Side-chain edits at the interface between a minibinder and cysteine dioxygenase

The target was a cysteine dioxygenase from Streptomyces, or possibly one domain of it. The site addressed by the binder, a helical miniprotein of 86 residues, consisted mainly of loops and neighbouring strands.

Target sequence: MNSNSDLQIAGDILEVQHLLRPARQHPSTVAEFVGLARSIAADRPQWAPLVQYDATTRWYHRLLTGPGYEVWLLSWVPGQSSGLHDHGLSSGVLTVLEGELTERTERGMRSLDSGAQRVFAPGYVHEVVNDSLEPAVSLHIYYPGLTEMPMHAAQCASETADAVRA

Starting binder sequence: QKLTKEEVREVLRRIAREHPEDIKDPRFSLAVVRTLVALAEEPGALYELALEVFTPEQMRYFLAALKEFFKENPELSINGPAAGLG

Structure prediction before any mutation:
Amino acid sequence: MNSNSDLQIAGDILEVQHLLRPARQHPSTVAEFVGLARSIAADRPQWAPLVQYDATTRWYHRLLTGPGYEVWLLSWVPGQSSGLHDHGLSSGVLTVLEGELTERTERGMRSLDSGAQRVFAPGYVHEVVNDSLEPAVSLHIYYPGLTEMPMHAAQCASETADAVRA
Amino acid sequence: QKLTKEEVREVLRRIAREHPEDIKDPRFSLAVVRTLVALAEEPGALYELALEVFTPEQMRYFLAALKEFFKENPELSINGPAAGLG
Repeated sequence: MNSNSDLQIAGDILEVQHLLRPARQHPSTVAEFVGLARSIAADRPQWAPLVQYDATTRWYHRLLTGPGYEVWLLSWVPGQSSGLHDHGLSSGVLTVLEGELTERTERGMRSLDSGAQRVFAPGYVHEVVNDSLEPAVSLHIYYPGLTEMPMHAAQCASETADAVRA
Repeated sequence: QKLTKEEVREVLRRIAREHPEDIKDPRFSLAVVRTLVALAEEPGALYELALEVFTPEQMRYFLAALKEFFKENPELSINGPAAGLG
């Protein structure tokens, strides 16, 4: 009958070991991947000198890899598109670094201006296109990384694209 | 017979200097894009070569032609080496 002794801090010993856990050495949560993308976006010297544009296929460059994730840099001349695809079992963070892109799904489309971010759950189907008259650059974080998942999005996306266009 | 990057640059340079009004015609600029993509050894370099040669105004017409070119040839960006990225 002593439960209304209000400040019984020592009733059970607090497990303080979880309060003393070492800081994680790498990003592992959605918020941490979003933060990583914003940190890279703000650090133009890390990515801007690498950017090239290809007038035929989309230019891409794997900027870095870490435990359980990959970071990719893409450029898009006007009219270039990813086609309809997903990323299989990987989640993604897309950040527009320069220019603008358009995201299209079965339900509609969304304009992505410079600085915009999108987070994608596994299996999310979309198309990204540069429907503007200016080149665009985007940063993509995949977790797990696409080259670490053998059943990656490229094969699934081509099958889905045919179904949607029908 | 494929054109080298320097030959492509020279074609673009001649268009820019000797036919500056023609590049403003969407049919002409689209034909330029189609031709140079088909004939170049390195068609991917076409964007950077055009940027070196065209004035900002000419470049705007060229970019509009690129956009139209991808409407005609979407597979070049969809199914290329970057498939699955985006």

All structures and binding outcomes described here were computational estimates, and none was measured. Each mutant was made from the incumbent, meaning the best design up to that point, and compared with it. Edited residues always belonged to the binder.

The first mutant changed Lys67 to Ile in helix 4 and scored far below the starting design. The lysine had lain against the target's Pro78, Gly79, Asp131 and Leu133, forming a salt bridge with Asp131 and a hydrogen bond to its backbone. Isoleucine reached only Pro78, so a short, branched side chain seemed unable to span these two loops. New backbone hydrogen bonds from binder Gly84 to target His85 and His87 did not compensate.

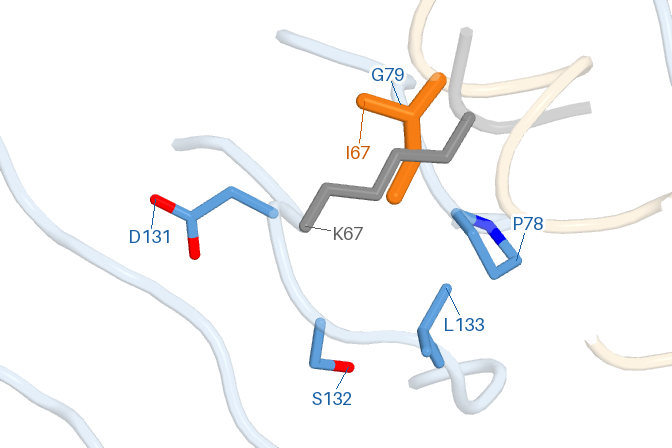
Lys67 to Ile, with the old side chain in gray, the new one in orange, and target residues including Pro78, Asp131 and Leu133 in blue. The close-ups each come from a single predicted structure, whose polar contacts are dashed; a bond that most other predictions lack is treated as absent in the text.

Combining Lys67 to Ile with Ile78 to Ser also gave a much poorer predicted binder. Binder Ile78, in helix 5, had rested against target Ser81, Ser82 and Gly83. The mutant could not be placed reliably on the target, so the serine's contacts were unknown.

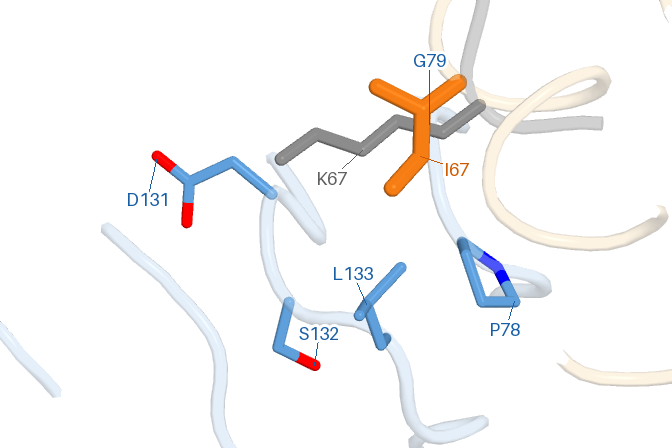
Lys67 to Ile in the double mutant, near target Pro78, Gly79, Asp131 and Leu133.

Pro43 to Leu with Pro81 to Ala made binding far less likely, by the model. Pro43, in helix 3, had touched target Thr56, while Pro81, in the binder's terminal loop, had met target Tyr60. No dependable arrangement emerged for this mutant. Proline restricts the backbone, and losing that restraint may have mattered at either position.

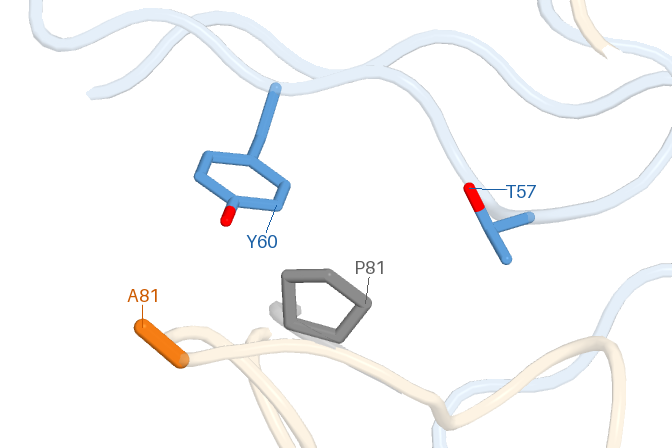
Pro81 to Ala, beside target Thr57 and Tyr60.

Ser77 to Thr, in helix 5, scored below the incumbent. Threonine preserved the hydrogen bonds to target Arg58 and Ser81, but binder Phe70 lost contact with target Ala55, and binder Ile78 with target Ser81. The added methyl group may have crowded a closely fitted position.

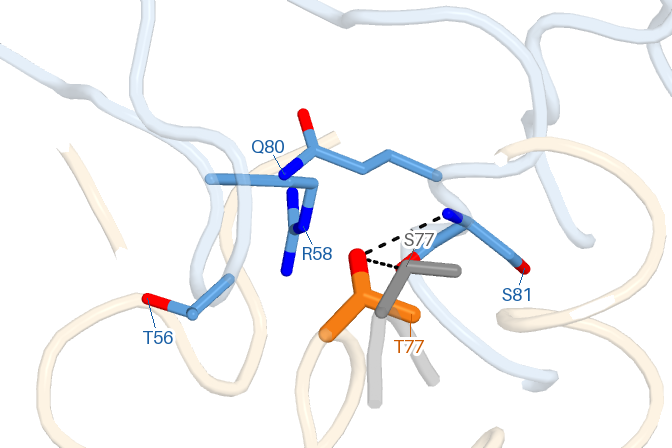
Ser77 to Thr, among target Thr56, Arg58, Gln80 and Ser81.

At the end of the chain, Gly86 to Tyr was predicted to destabilize the complex greatly. The glycine backbone had hydrogen-bonded to target His126 and Tyr142. Tyrosine lay against target His87 and Tyr142 but gave up the His126 bond, and binder Ala82 lost its bond to target Arg58 and its contact with Tyr60. The large ring probably displaced the loop.

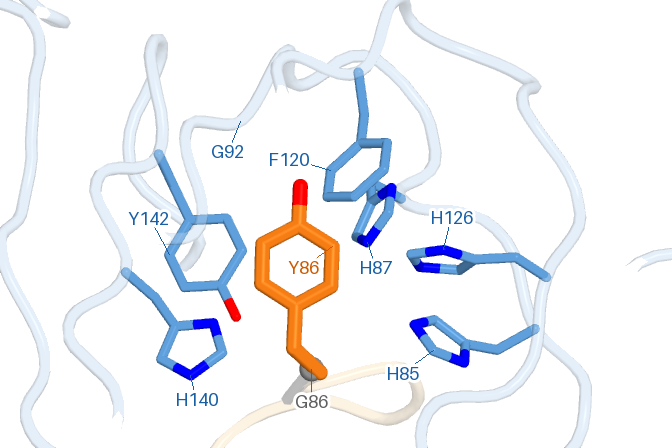
Gly86 to Tyr, with target residues including His87, His126 and Tyr142.

Lys67 to Tyr together with Ile78 to Glu scored above the starting design, and this mutant became the incumbent. Tyrosine kept the lysine's reach across target Pro78, Gly79, Asp131 and Leu133, hydrogen-bonding to Asp131 without a salt bridge. Glutamate retained the isoleucine's contacts and added a hydrogen bond to target Ser81, although it approached the like charge of target Glu127. A polar residue plausibly suited this serine-rich stretch, but neither edit could be credited alone.

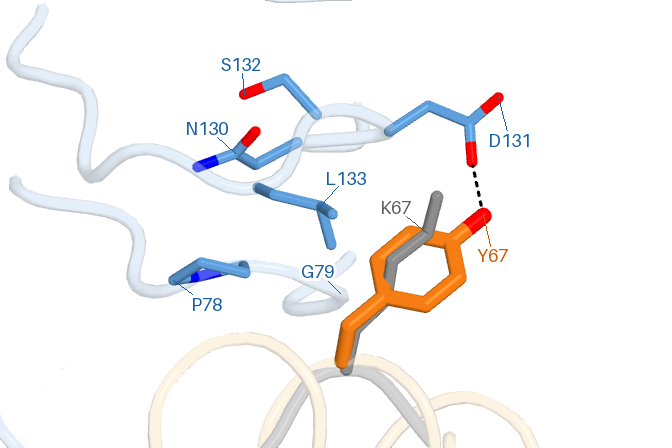
Lys67 to Tyr, with target Pro78, Gly79 and Asn130 through Leu133.

The next mutant, Tyr47 to Asn with Leu63 to Val, was a far poorer predicted binder. Tyr47, in helix 3, had contacted target Tyr53 and Val77, and Leu63, in helix 4, had contacted target Pro78. Both edits removed nonpolar surface, a possible cause, though the modelled complex was too uncertain to show new contacts.

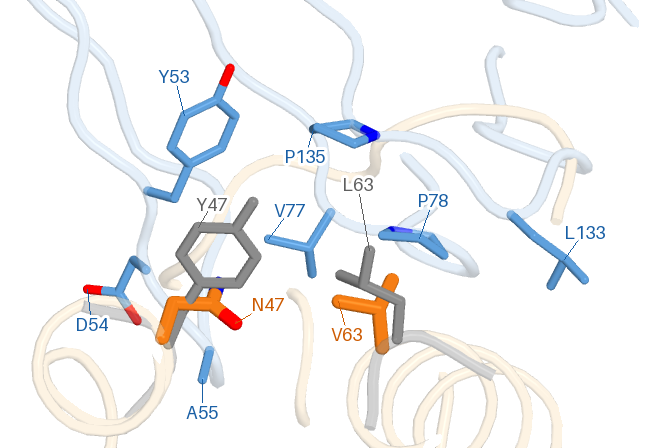
Tyr47 to Asn and Leu63 to Val, laid onto the earlier design's pose near target Tyr53, Val77 and Pro78.

Leu46 to Phe with Leu63 to Ile likewise scored far below the incumbent. Phenylalanine settled against target Ala55, which Leu46 had only grazed, and isoleucine added target Leu133 to the existing Pro78 contact. These apparent gains did not explain the result.

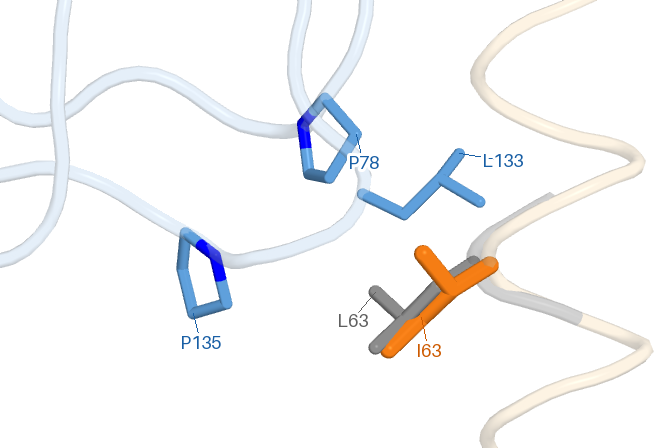
Leu63 to Ile, near target Pro78, Leu133 and Pro135.

Changing Pro81 to Glu and Leu85 to Tyr left the design much less likely to bind, by the model. The proline had rested on target Thr57 and Tyr60, and the leucine had occupied a hydrophobic pocket of target Tyr60, Trp72, Leu74 and Tyr142. The mutant had no trustworthy placement. A more flexible, charged loop or a hydroxyl group in that pocket could each have been responsible.

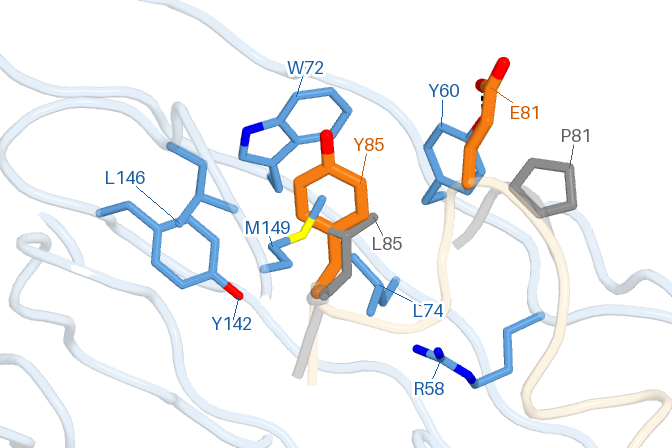
Leu85 to Tyr and Pro81 to Glu, with target residues including Tyr60, Trp72, Leu74 and Tyr142.

Gly44 to Leu with Leu76 to Val was predicted to destabilize the complex severely. Gly44, in helix 3, had formed a backbone-to-backbone hydrogen bond with target Ala55, whereas Leu76 had merely brushed target Thr56 and Thr57. Neither replacement held a consistent contact, the binder shifted, and its Glu48 lost a hydrogen bond to target Tyr53. The helix may have needed glycine to approach so closely, although that edit was not tested alone.

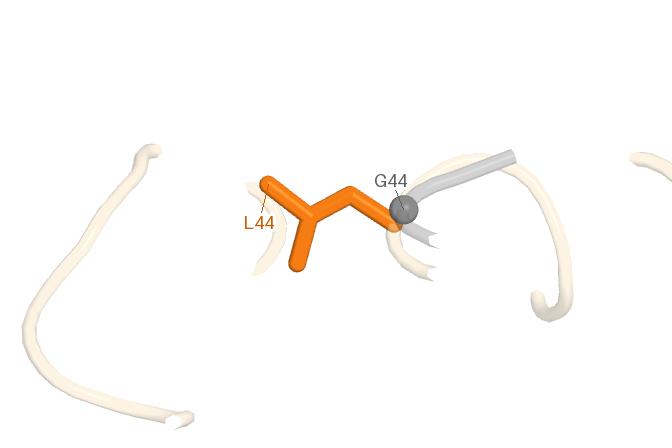
Gly44 to Leu, with the old binder laid onto the new pose and no target residue close enough to be drawn.

Leu63 to Asn gave a better predicted binder and was carried forward. Both side chains touched target Pro78, so the contacts offered no clear explanation. A small amide may have suited a position near exposed loop backbone better than a wholly nonpolar side chain did.

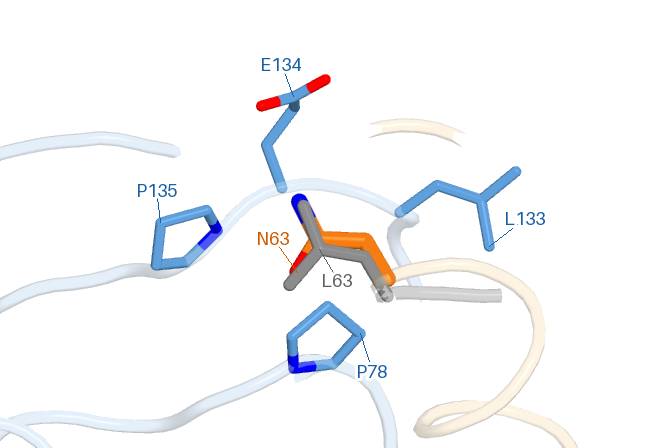
Leu63 to Asn, near target Pro78, Leu133, Glu134 and Pro135.

Leu66 to Phe with Phe70 to Asn, both in helix 4, was predicted to stabilize the complex, and both edits entered the incumbent. Leu66 had scarcely reached target Pro78, whereas Phe66 lay against target Val77. Asn70 surrendered the old ring's contacts with target Ala55, Thr56 and Val77, kept Gly79 and Gln80, and hydrogen-bonded to the Pro78 backbone. Binder Tyr47 also gained target Pro78 and Pro135, and binder Val37 replaced Pro43 against target Thr56. The edits may have been complementary, with one covering Val77 and the other satisfying a backbone polar group.

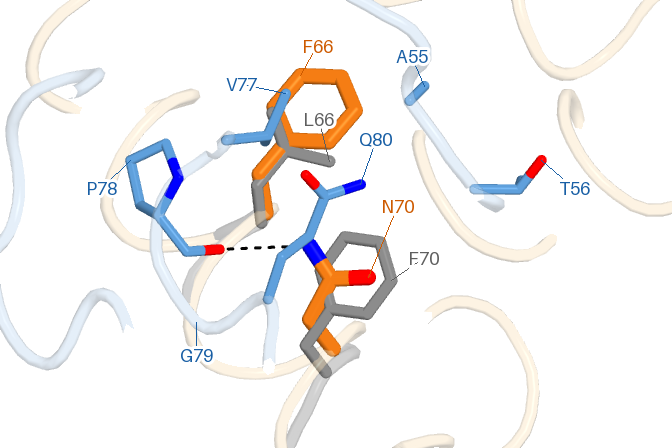
Phe70 to Asn and Leu66 to Phe, with target Ala55, Thr56 and Val77 through Gln80.

Tyr47 to Leu with Glu78 to Leu scored far below this new incumbent. Leu47 retained target Tyr53, Val77 and Pro135 but no longer reached Ala55 or Pro78. Leu78 lost the hydrogen bond to target Ser81 and touched only Ser82. Any relief of repulsion from target Glu127 was apparently outweighed by the losses at one or both positions.

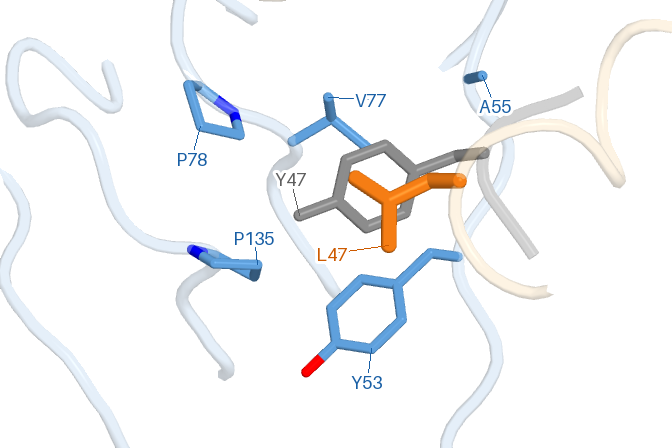
Tyr47 to Leu, among target Tyr53, Ala55, Val77, Pro78 and Pro135.

Leu51 to Phe, in helix 3, scored about level with the incumbent and was not kept. The leucine's contact with target Tyr53 disappeared, as did a contact and hydrogen bond that binder Asn63 had by then formed with target Leu133. Binder Glu78 gained a salt bridge to target Arg165. These changes either balanced or mattered little.

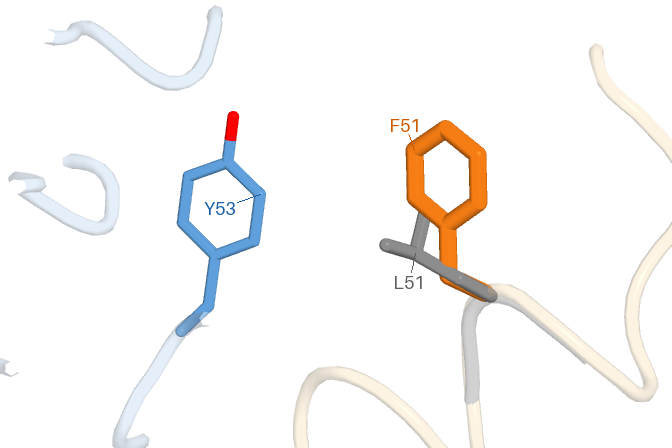
Leu51 to Phe, beside target Tyr53.

With Glu48 to Tyr, binding was about as likely as before, by the model, and the incumbent stood. Glutamate had contacted target Gln52 and Tyr53 and hydrogen-bonded to the Tyr53 backbone, while tyrosine only skimmed that residue. This helix 3 hydrogen bond therefore seemed dispensable.

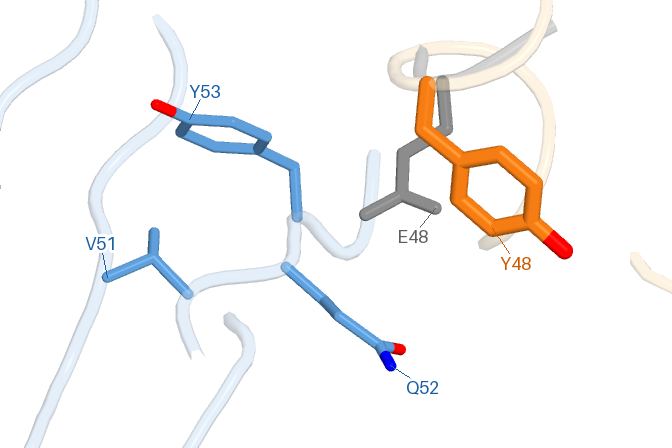
Glu48 to Tyr, near target Val51, Gln52 and Tyr53.

Glu48 to Asp with Tyr67 to Phe left predicted stability essentially unchanged, and neither edit was retained. Aspartate reproduced the glutamate's contacts. Phenylalanine lost the hydrogen bond to target Asp131 but still spanned Pro78, Gly79, Asp131 and Leu133, suggesting that the ring's coverage mattered more than its hydroxyl.

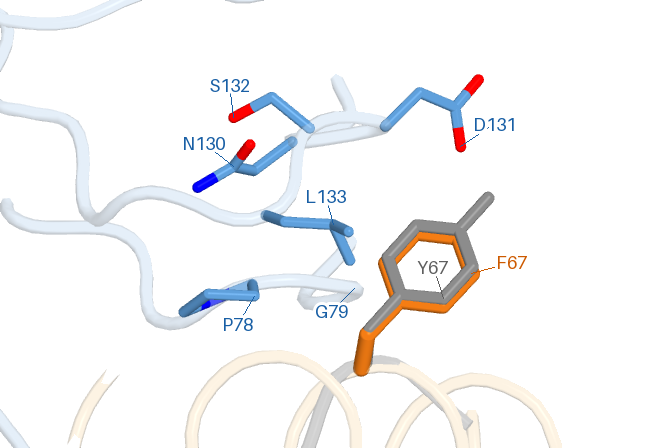
Tyr67 to Phe, with target Pro78, Gly79 and Asn130 through Leu133.

Gly86 to Ala scored about the same as the incumbent, which stayed in place. Alanine preserved the backbone bonds to target His126 and Tyr142 and added contacts with target Trp76 and Val128. There was evidently room for a methyl group where the tyrosine ring had been disruptive.

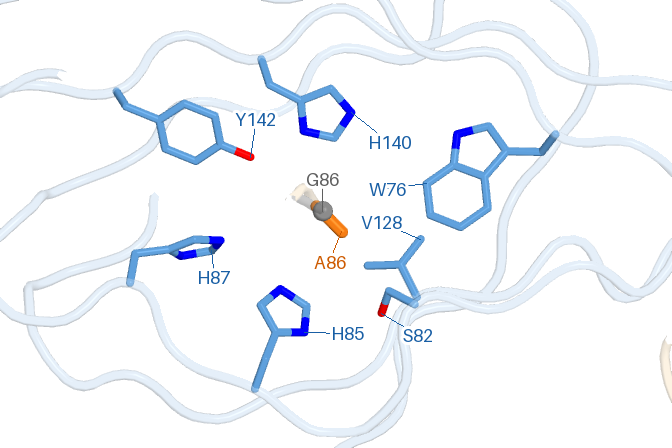
Gly86 to Ala, with target residues including Trp76, Val128 and Tyr142.

Leu51 to Tyr with Leu85 to Phe produced a comparable predicted binder and was not adopted. Tyr51 lost touch with target Tyr53, and binder Asn63 again lost its bond to target Leu133. Phe85 kept the leucine's pocket contacts and extended to target Leu146, while binder Pro81 gained a backbone hydrogen bond to target Tyr60. The pocket thus appeared to accept a nonpolar ring.

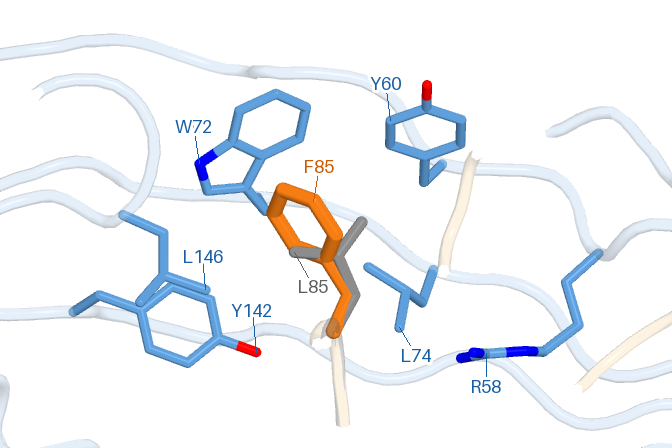
Leu85 to Phe, among target Arg58, Tyr60, Trp72, Leu74, Tyr142 and Leu146.

The best design overall carried Leu63 to Asn, Leu66 to Phe, Lys67 to Tyr, Phe70 to Asn and Ile78 to Glu. It scored far above the starting design, and its interface was predicted with confidence.

Final binder sequence: QKLTKEEVREVLRRIAREHPEDIKDPRFSLAVVRTLVALAEEPGALYELALEVFTPEQMRYFNAAFYEFNKENPELSENGPAAGLG

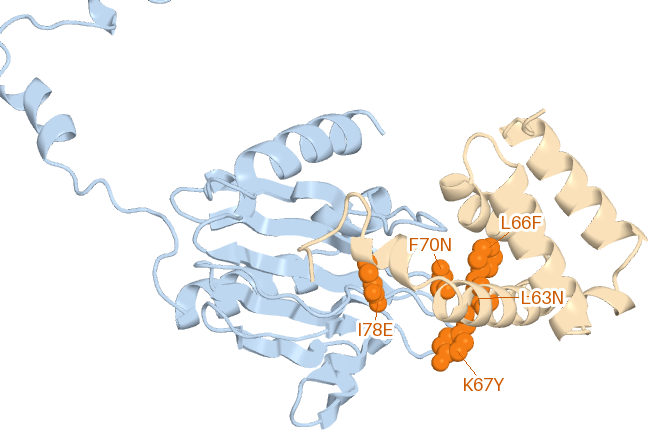
The final complex, with the target in pale blue, the binder in pale orange and side chains that differ from the start as orange spheres.

Against this target, the predictions favored a helix 4 that combined aromatic coverage with small polar side chains. Binder position 67 needed enough reach to span the target's Pro78 and Asp131 loops, which lysine, tyrosine and phenylalanine supplied and isoleucine did not. Asparagine was preferred to leucine at 63, and Phe66 and Asn70 were favored as a pair against target Val77 through Gln80. On helix 3, the best designs kept glycine at 44 and a broad aromatic residue at 47, though the evidence came only from paired edits. On helix 5, the predictions preferred serine to threonine at 77 and, again from paired edits, a glutamate at 78 able to hydrogen-bond to target Ser81.

In the binder's terminal loop, the favored pattern was proline at 81, leucine or phenylalanine at 85 for the hydrophobic pocket, and glycine or alanine at 86. Positions 48 and 51 tolerated change without benefit. The predictions argued against bulk at 86 and branching near the backbone at 67 or 77. Less certainly, they disfavored such branching at 63, bulk at 44, smaller side chains at 47 and a polar group in the pocket at 85.